The surface this nanobody covers on 6-O-methylguanine DNA methyltransferase from Corallococcus is built from helices and their connecting loops. Aromatic and aliphatic side chains lie among charged ones, with exposed glycines and prolines between them.

Target sequence: MPPKKPAEPLPFSENVMRQVRTIPRGQVRSYAQVALYAGRPGAARGVGRELKHLPGQATQVPWWRVIRSDGTLAPPVAHEQAKRLRAEGVTVNQRGQVFRVALDKARDD

Starting nanobody: QLQLVESGGGLVQAGGSMRLSCAASRNIFFSEMGWHRQAPGKQRELVAKIAFSHTTYADSVKGRFTISRDNTKNTVYLQMNSLKVEDTAVYYCAARPLFDTEYYWGQGTQVTVSS

This is the structural model for those sequences.
Amino acid sequence: MPPKKPAEPLPFSENVMRQVRTIPRGQVRSYAQVALYAGRPGAARGVGRELKHLPGQATQVPWWRVIRSDGTLAPPVAHEQAKRLRAEGVTVNQRGQVFRVALDKARDD
Amino acid sequence: QLQLVESGGGLVQAGGSMRLSCAASRNIFFSEMGWHRQAPGKQRELVAKIAFSHTTYADSVKGRFTISRDNTKNTVYLQMNSLKVEDTAVYYCAARPLFDTEYYWGQGTQVTVSS
């Protein structure tokens, strides 16, 4: 009987979605943290590329809980992201066009 | 590469209505989408933009124009009511996808409002 073949690793896209689904309500992770946990340290931009391909029906993937490492929200999604995070009790401050999460209370590192 | 194709422009009488469409070649769910216009001899100006449910309008079109989107069709619309001669311009669809620094532009569609 041949030895059992090791399971093939999941595609990066699937690992990203799995990691994002694990982010609890009221918490955030950076794109870099998601990349690390998805098995590609340093692939923060790759996480963003995977998330931008989510269809509108993928509303159960909490993409709004993923932020930049400096706590800021990406401009094309910033208003919606801030709205959803605030509904979860996360403090999001706005100065001009820049939205920033108060990281000392929302981030679970 | 994201492609944008406008349609629905043409000639219309002042006081009339017209609906522009912009078909995107890829998913626009995470994109800021917009309409800009350029009249002869003028700089291109923002008309309306939309990201999720957040909309922004130029003062000159508020109450007359409505931007909307249908993510299942990857399409953005501009409903233009109570058209004025000064609305005559080439109308361009624009997109700013998540994590792209550049805007993508359509080729434009001519809107001519006759008195």

Numbering is sequential along each chain and follows no antibody scheme. At the start, the binder's CDR1 lies against target residues including Lys52, Trp63 and Pro76. CDR2 reaches His79 and Glu80, and CDR3 extends toward Tyr31 and Gly48. All structures and binding effects here are computed predictions, not experimental results. Each candidate is made from the reference, the best design so far, and compared with it.

## Candidate 1: Pro97Ile, Phe99Leu

With Pro97Ile and Phe99Leu in CDR3, the design ranks better. Pro97 only grazes target Pro76, whereas Ile97 rests against target Lys52, whose long side chain offers hydrocarbon surface. Leu99 keeps the phenylalanine's contacts with target Tyr31 and Gly48. The contributions are not separated here, and both substitutions enter the reference.

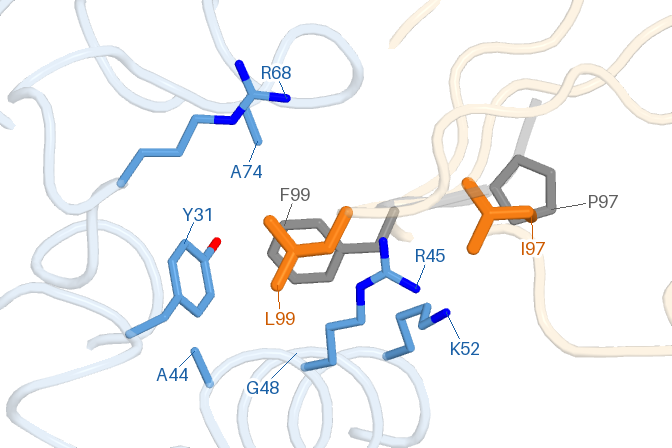
Phe99Leu and Pro97Ile near target Tyr31, Gly48 and Lys52, with old side chains gray, new ones orange and target residues blue. Only one of the repeated predictions is pictured each time, with dashes for its possible hydrogen bonds; the discussion ignores those that don't recur across predictions.

## Candidate 2: Phe30Ser, Glu32Asp, Ser53Lys

Phe30Ser, Glu32Asp and Ser53Lys are expected to reduce affinity sharply. In the reference, Phe30 spans target Leu51, Lys52, Leu54, Trp63 and Val77, Glu32 meets Pro76, and Ser53 skims Glu80. The variant cannot be placed reliably and is dropped. Serine may be too small and polar for that largely hydrophobic patch.

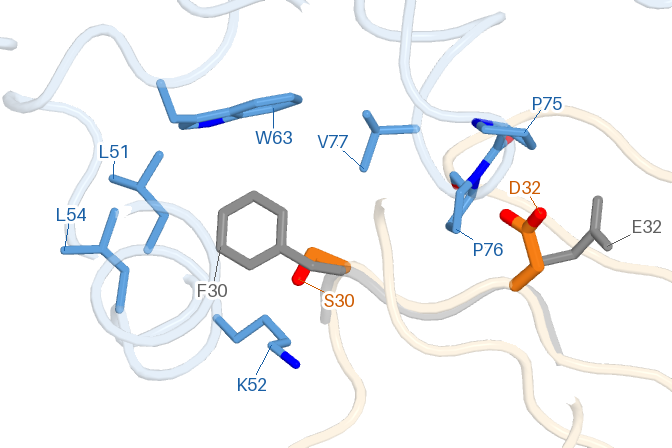
Phe30Ser and Glu32Asp overlaid on the reference pose, near target Leu51, Trp63 and Pro76.

## Candidate 3: Phe29Ser, Phe30Ser, Phe52Asn

Combining Phe29Ser, Phe30Ser and Phe52Asn ranks far worse. Besides the ring at 30, this removes those covering target Gly56 (Phe29) and target Trp63, Val77 and Glu80 (Phe52). No dependable pose emerges, plausibly because so much nonpolar surface disappears. The reference stands.

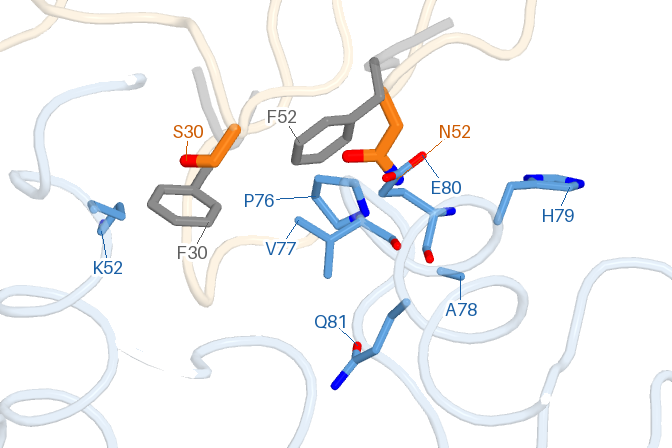
Phe30Ser and Phe52Asn superimposed on the reference pose, with target Lys52, Val77 and Glu80.

## Candidate 4: Phe52His

On making Phe52His in CDR2, the modelled interface improves. Histidine keeps target Val77 and Glu80 but gives up Trp63. Elsewhere, binder Asn27 gains a hydrogen bond to the target's Leu54 backbone, while binder Arg96 and Leu98 pick up Pro76 and Gly48, respectively. A polar ring may suit the neighbouring glutamate, or the benefit may come from those other contacts. His52 is carried forward.

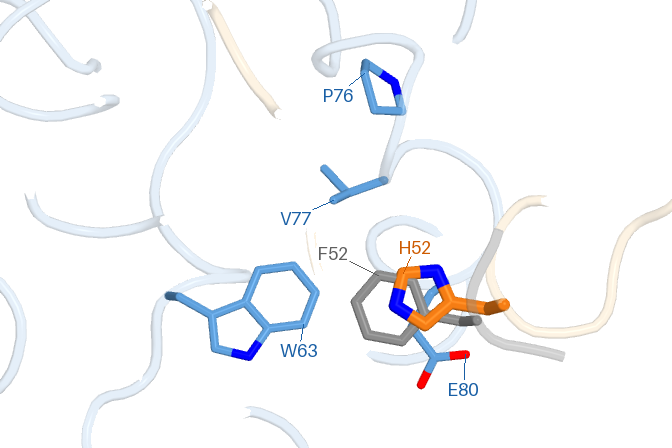
Phe52His beside target Trp63, Val77 and Glu80.

## Candidate 5: Asn27Gly, Phe30Ile, His54Leu

The set Asn27Gly, Phe30Ile and His54Leu ranks much worse and is discarded. It removes the amide bonded to target Leu54, puts a branched chain at the Trp63 patch, and replaces the ring against target His79. With no trustworthy pose, the damage cannot be traced to any one change.

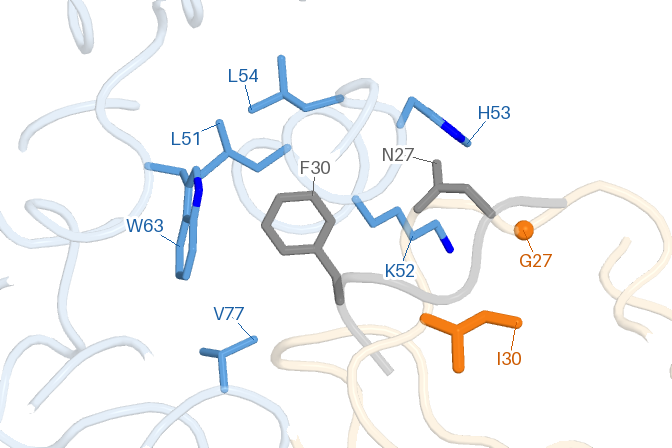
Phe30Ile and Asn27Gly laid onto the reference pose, near target Lys52, Leu54 and Trp63.

## Candidate 6: His52Phe, Arg96Leu, Leu99Phe

Under His52Phe, Arg96Leu and Leu99Phe, the modelled interface deteriorates. Phe52 regains target Trp63 and Leu96 still meets Pro76, but Phe99 lacks the contact with target Arg68 and the backbone hydrogen bond to Arg45 that Leu99 now makes. Binder Arg26 also loses its hydrogen bond to His53, Phe29 leaves Trp63, and Ile97 leaves Lys52. These losses seem to outweigh the gain, and nothing is kept.

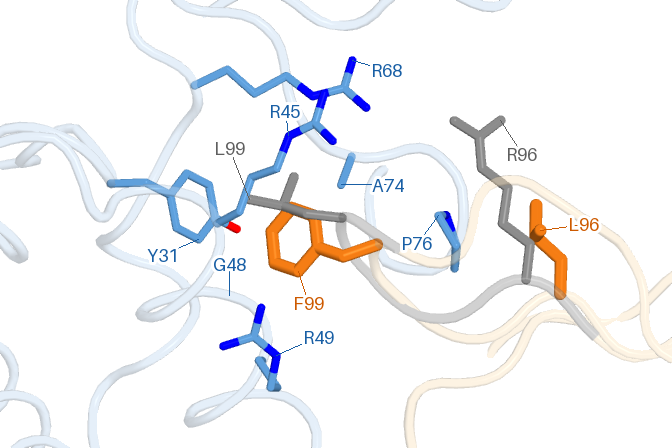
Leu99Phe and Arg96Leu with target Tyr31, Arg45, Arg68 and Pro76.

## Candidate 7: Arg26Asn, Phe30Leu, Leu98His

Together, Arg26Asn, Phe30Leu and Leu98His are expected to reduce affinity greatly. In the reference, which stays, Arg26 hydrogen-bonds to target His53, Phe30 covers the Trp63 patch, and Leu98 touches target Gly48, Lys52 and Val77. Polar histidine may fit poorly on that last surface, but the variant's placement is too uncertain to tell.

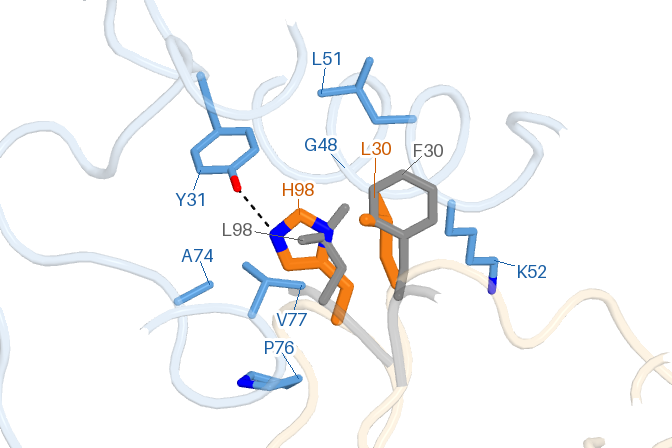
Phe30Leu and Leu98His near target Gly48, Lys52 and Val77.

## Candidate 8: Asn27Ser, Ser31Thr

The CDR1 pair Asn27Ser and Ser31Thr ranks worse and is set aside. Ser27 holds no lasting contact, perhaps being too short to reach the target's Leu54 backbone as asparagine does. Thr31, like serine, only brushes target Pro76. Binder Arg26 also loses its hydrogen bond to His53, and Arg96 its contact with Pro76.

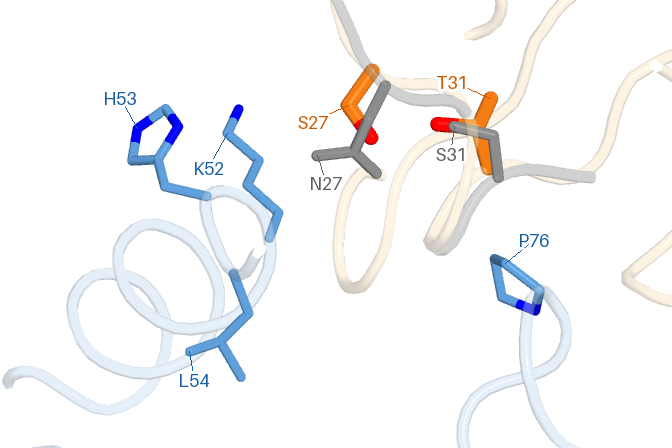
Asn27Ser and Ser31Thr with target His53, Leu54 and Pro76.

## Candidate 9: Leu99Phe

Leu99Phe alone ranks far worse. The ring keeps target Tyr31 and Gly48, and the backbone hydrogen bond to Arg45 survives, but packing shifts from Arg68 to Arg45. Binder Arg96 and Leu98 lose Pro76 and Val77, respectively, suggesting that the extra bulk displaces CDR3. Leucine stays.

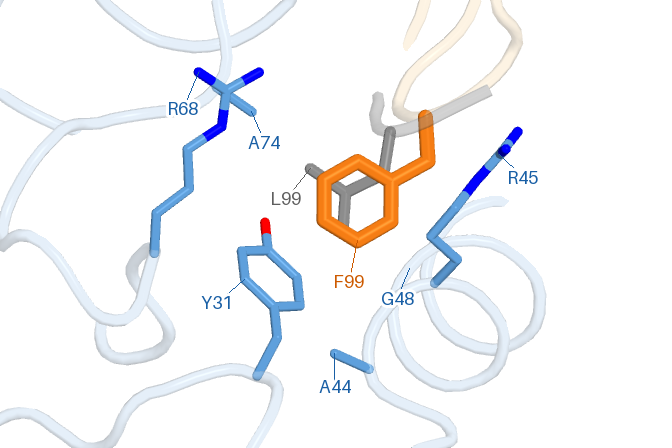
Leu99Phe among target Tyr31, Arg45, Gly48 and Arg68.

## Candidate 10: Phe30Met, Glu32Ala, Ile97Tyr

Phe30Met, Glu32Ala and Ile97Tyr are expected to enhance affinity, and all join the reference. Met30 retains only target Lys52 and Trp63, while Ala32 and Tyr97 preserve the contacts with Pro76 and Lys52. Binder Phe29 gains Pro55 and Leu98 gains Tyr31, although the hydrogen bonds from binder Arg26 and Asn27 vanish. Flexible methionine may let the loops settle, and alanine avoids holding a charge against proline, but neither idea is tested alone.

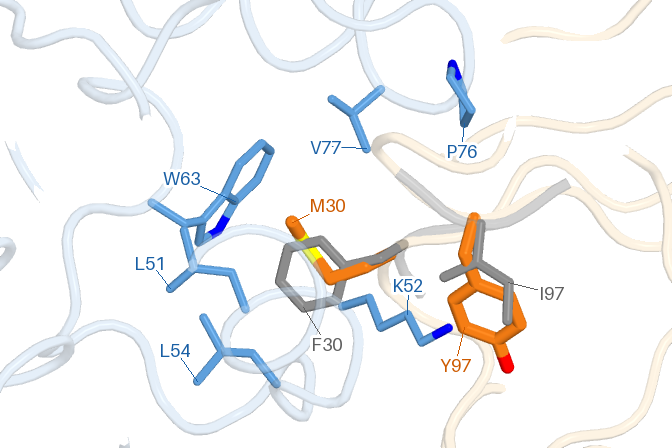
Phe30Met and Ile97Tyr near target Lys52, Trp63 and Pro76.

## Candidate 11: Asn27Leu, Phe29Asn, Met30Leu

Changing CDR1 by Asn27Leu, Phe29Asn and Met30Leu gives a design that ranks much worse. The replaced residues together cover target Lys52, Pro55, Gly56 and Trp63, and no reliable arrangement takes their place. Losing the ring at 29 or introducing a branch at 30 could spoil the fit. The reference is unchanged.

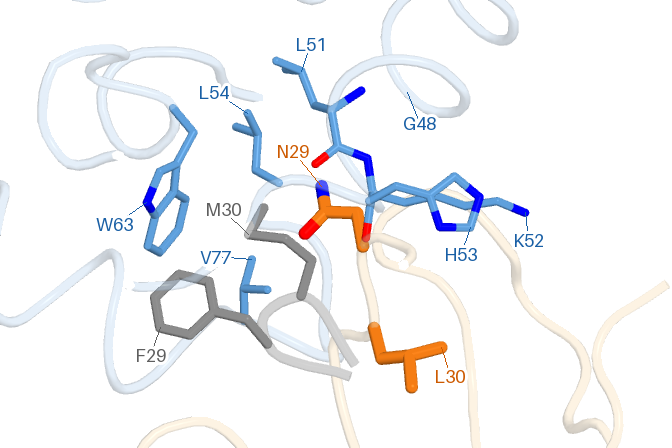
Phe29Asn and Met30Leu overlaid on the reference pose, beside target Lys52, Leu54 and Trp63.

## Candidate 12: His54Asp, Leu98Phe

His54Asp with Leu98Phe is expected to reduce affinity severely, so neither is adopted. Binder His54 now both touches and hydrogen-bonds to target His79, and Leu98 nestles among target Tyr31, Gly48, Leu51, Lys52 and Val77. Aspartate may fall short of its partner and phenylalanine may crowd its site, though the variant has no credible pose to confirm this.

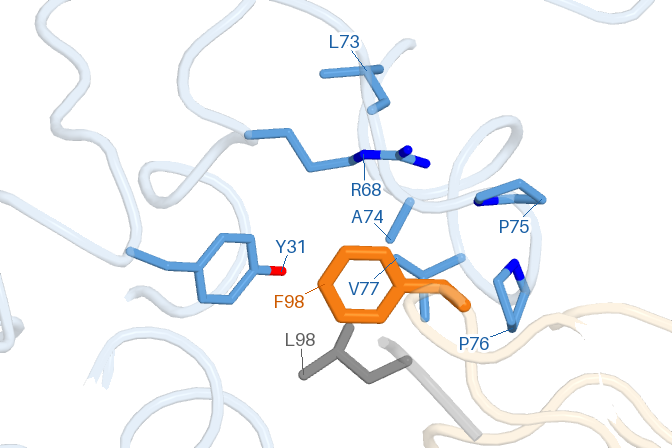
Leu98Phe placed on the reference pose, with target Tyr31, Pro76 and Val77.

## Candidate 13: Leu99Arg

With Leu99Arg, the candidate ranks far worse and is rejected. Leucine lies against target Tyr31, Gly48 and Arg68, whereas the arginine variant finds no well-defined position. A long, positive side chain probably fits badly here and may be repelled by Arg68.

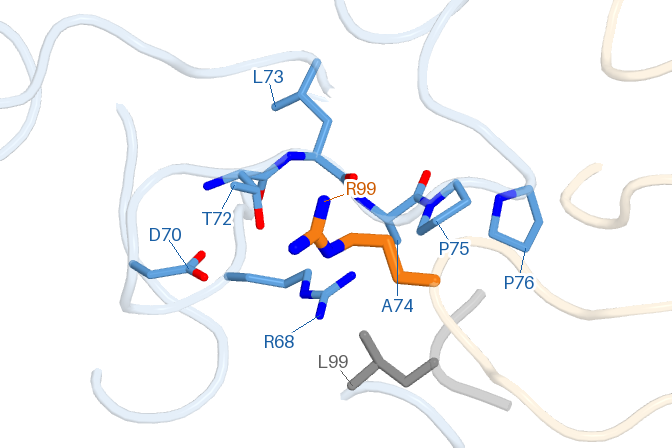
Leu99Arg superimposed on the reference pose, near target Arg68, Asp70 and Ala74.

## Candidate 14: Leu99Phe

When Leu99Phe is made in the current reference, the modelled interface deteriorates sharply. Phenylalanine keeps target Tyr31 and Gly48 and adds Ala44 and Arg45, but again loses Arg68. Fit appears to matter more than touching additional residues, and Leu99 remains.

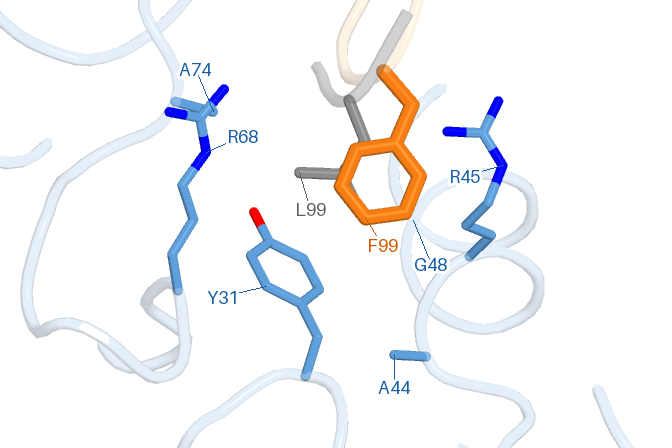
Leu99Phe beside target Tyr31, Ala44, Arg45 and Arg68.

## Candidate 15: Tyr97Arg

Tyr97Arg leaves the ranking about the same. Arginine still lies along target Lys52 and adds a hydrogen bond to His53, while binder Arg26 loses His53 and Leu98 loses Gly48. The gain and losses may cancel, and the reference keeps tyrosine.

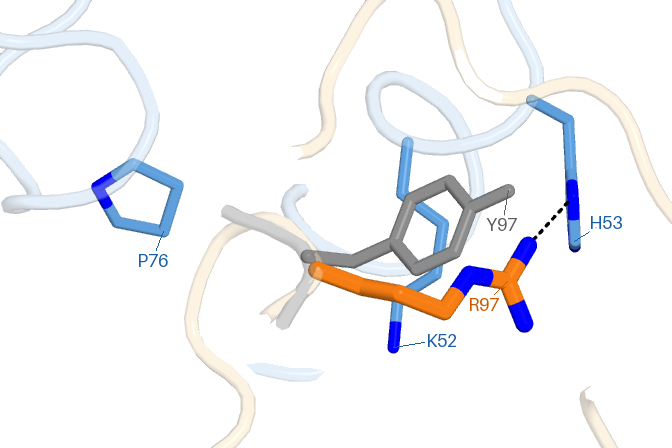
Tyr97Arg with target Lys52, His53 and Pro76.

## Candidate 16: His52Phe

The reversal His52Phe is expected to leave affinity essentially unchanged. Phenylalanine adds target Trp63 to Val77 and Glu80, and binder Asn27 hydrogen-bonds to the His53 backbone, but binder Arg26 and Phe29 lose His53 and Trp63, respectively. Histidine is retained, though its earlier advantage seems to depend on the surrounding sequence.

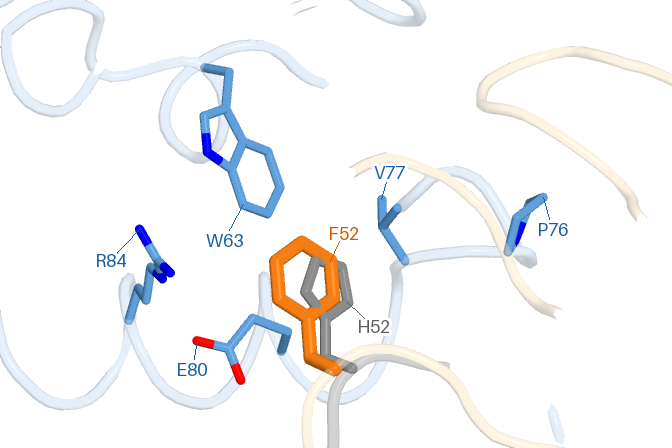
His52Phe near target Trp63, Val77 and Glu80.

## What this target asks of a binder

The best design overall is candidate 10, which ranks far better than the start and has a confidently predicted interface. It carries Phe30Met, Glu32Ala, Phe52His, Pro97Tyr and Phe99Leu.

Final nanobody: QLQLVESGGGLVQAGGSMRLSCAASRNIFMSAMGWHRQAPGKQRELVAKIAHSHTTYADSVKGRFTISRDNTKNTVYLQMNSLKVEDTAVYYCAARYLLDTEYYWGQGTQVTVSS

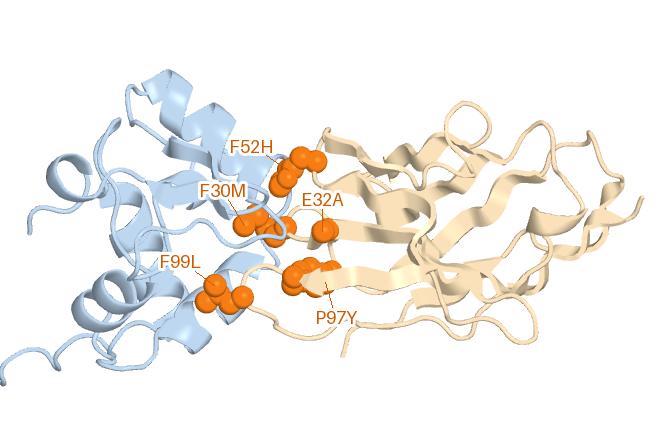
The whole final complex, with the target pale blue, the binder pale orange and side chains that differ from the start as orange spheres.

The predictions favor a pair of leucines in CDR3. The evidence is clearest for binder Leu99, against target Tyr31, Gly48 and Arg68, where either phenylalanine or arginine alone is very costly. Leu98 bridges target Tyr31, Lys52 and Val77, although it is only ever replaced alongside other residues. Position 97 is more permissive, with tyrosine and arginine serving similarly against target Lys52, which also forms a salt bridge with binder Asp100.

In CDR1, the favored design offers Phe29 and Met30 to the surface around target Trp63, with a small Ala32 against Pro76. In CDR2, it accepts histidine or phenylalanine at 52 and keeps His54 paired with target His79. The predictions argue against combinations that put small polar residues at 29 or 30, or isoleucine or leucine at 30, though no single substitution can be blamed in those cases. Overall, they favor nonpolar side chains of suitable shape over added bulk, with polar partners for the target's Lys52 and His79.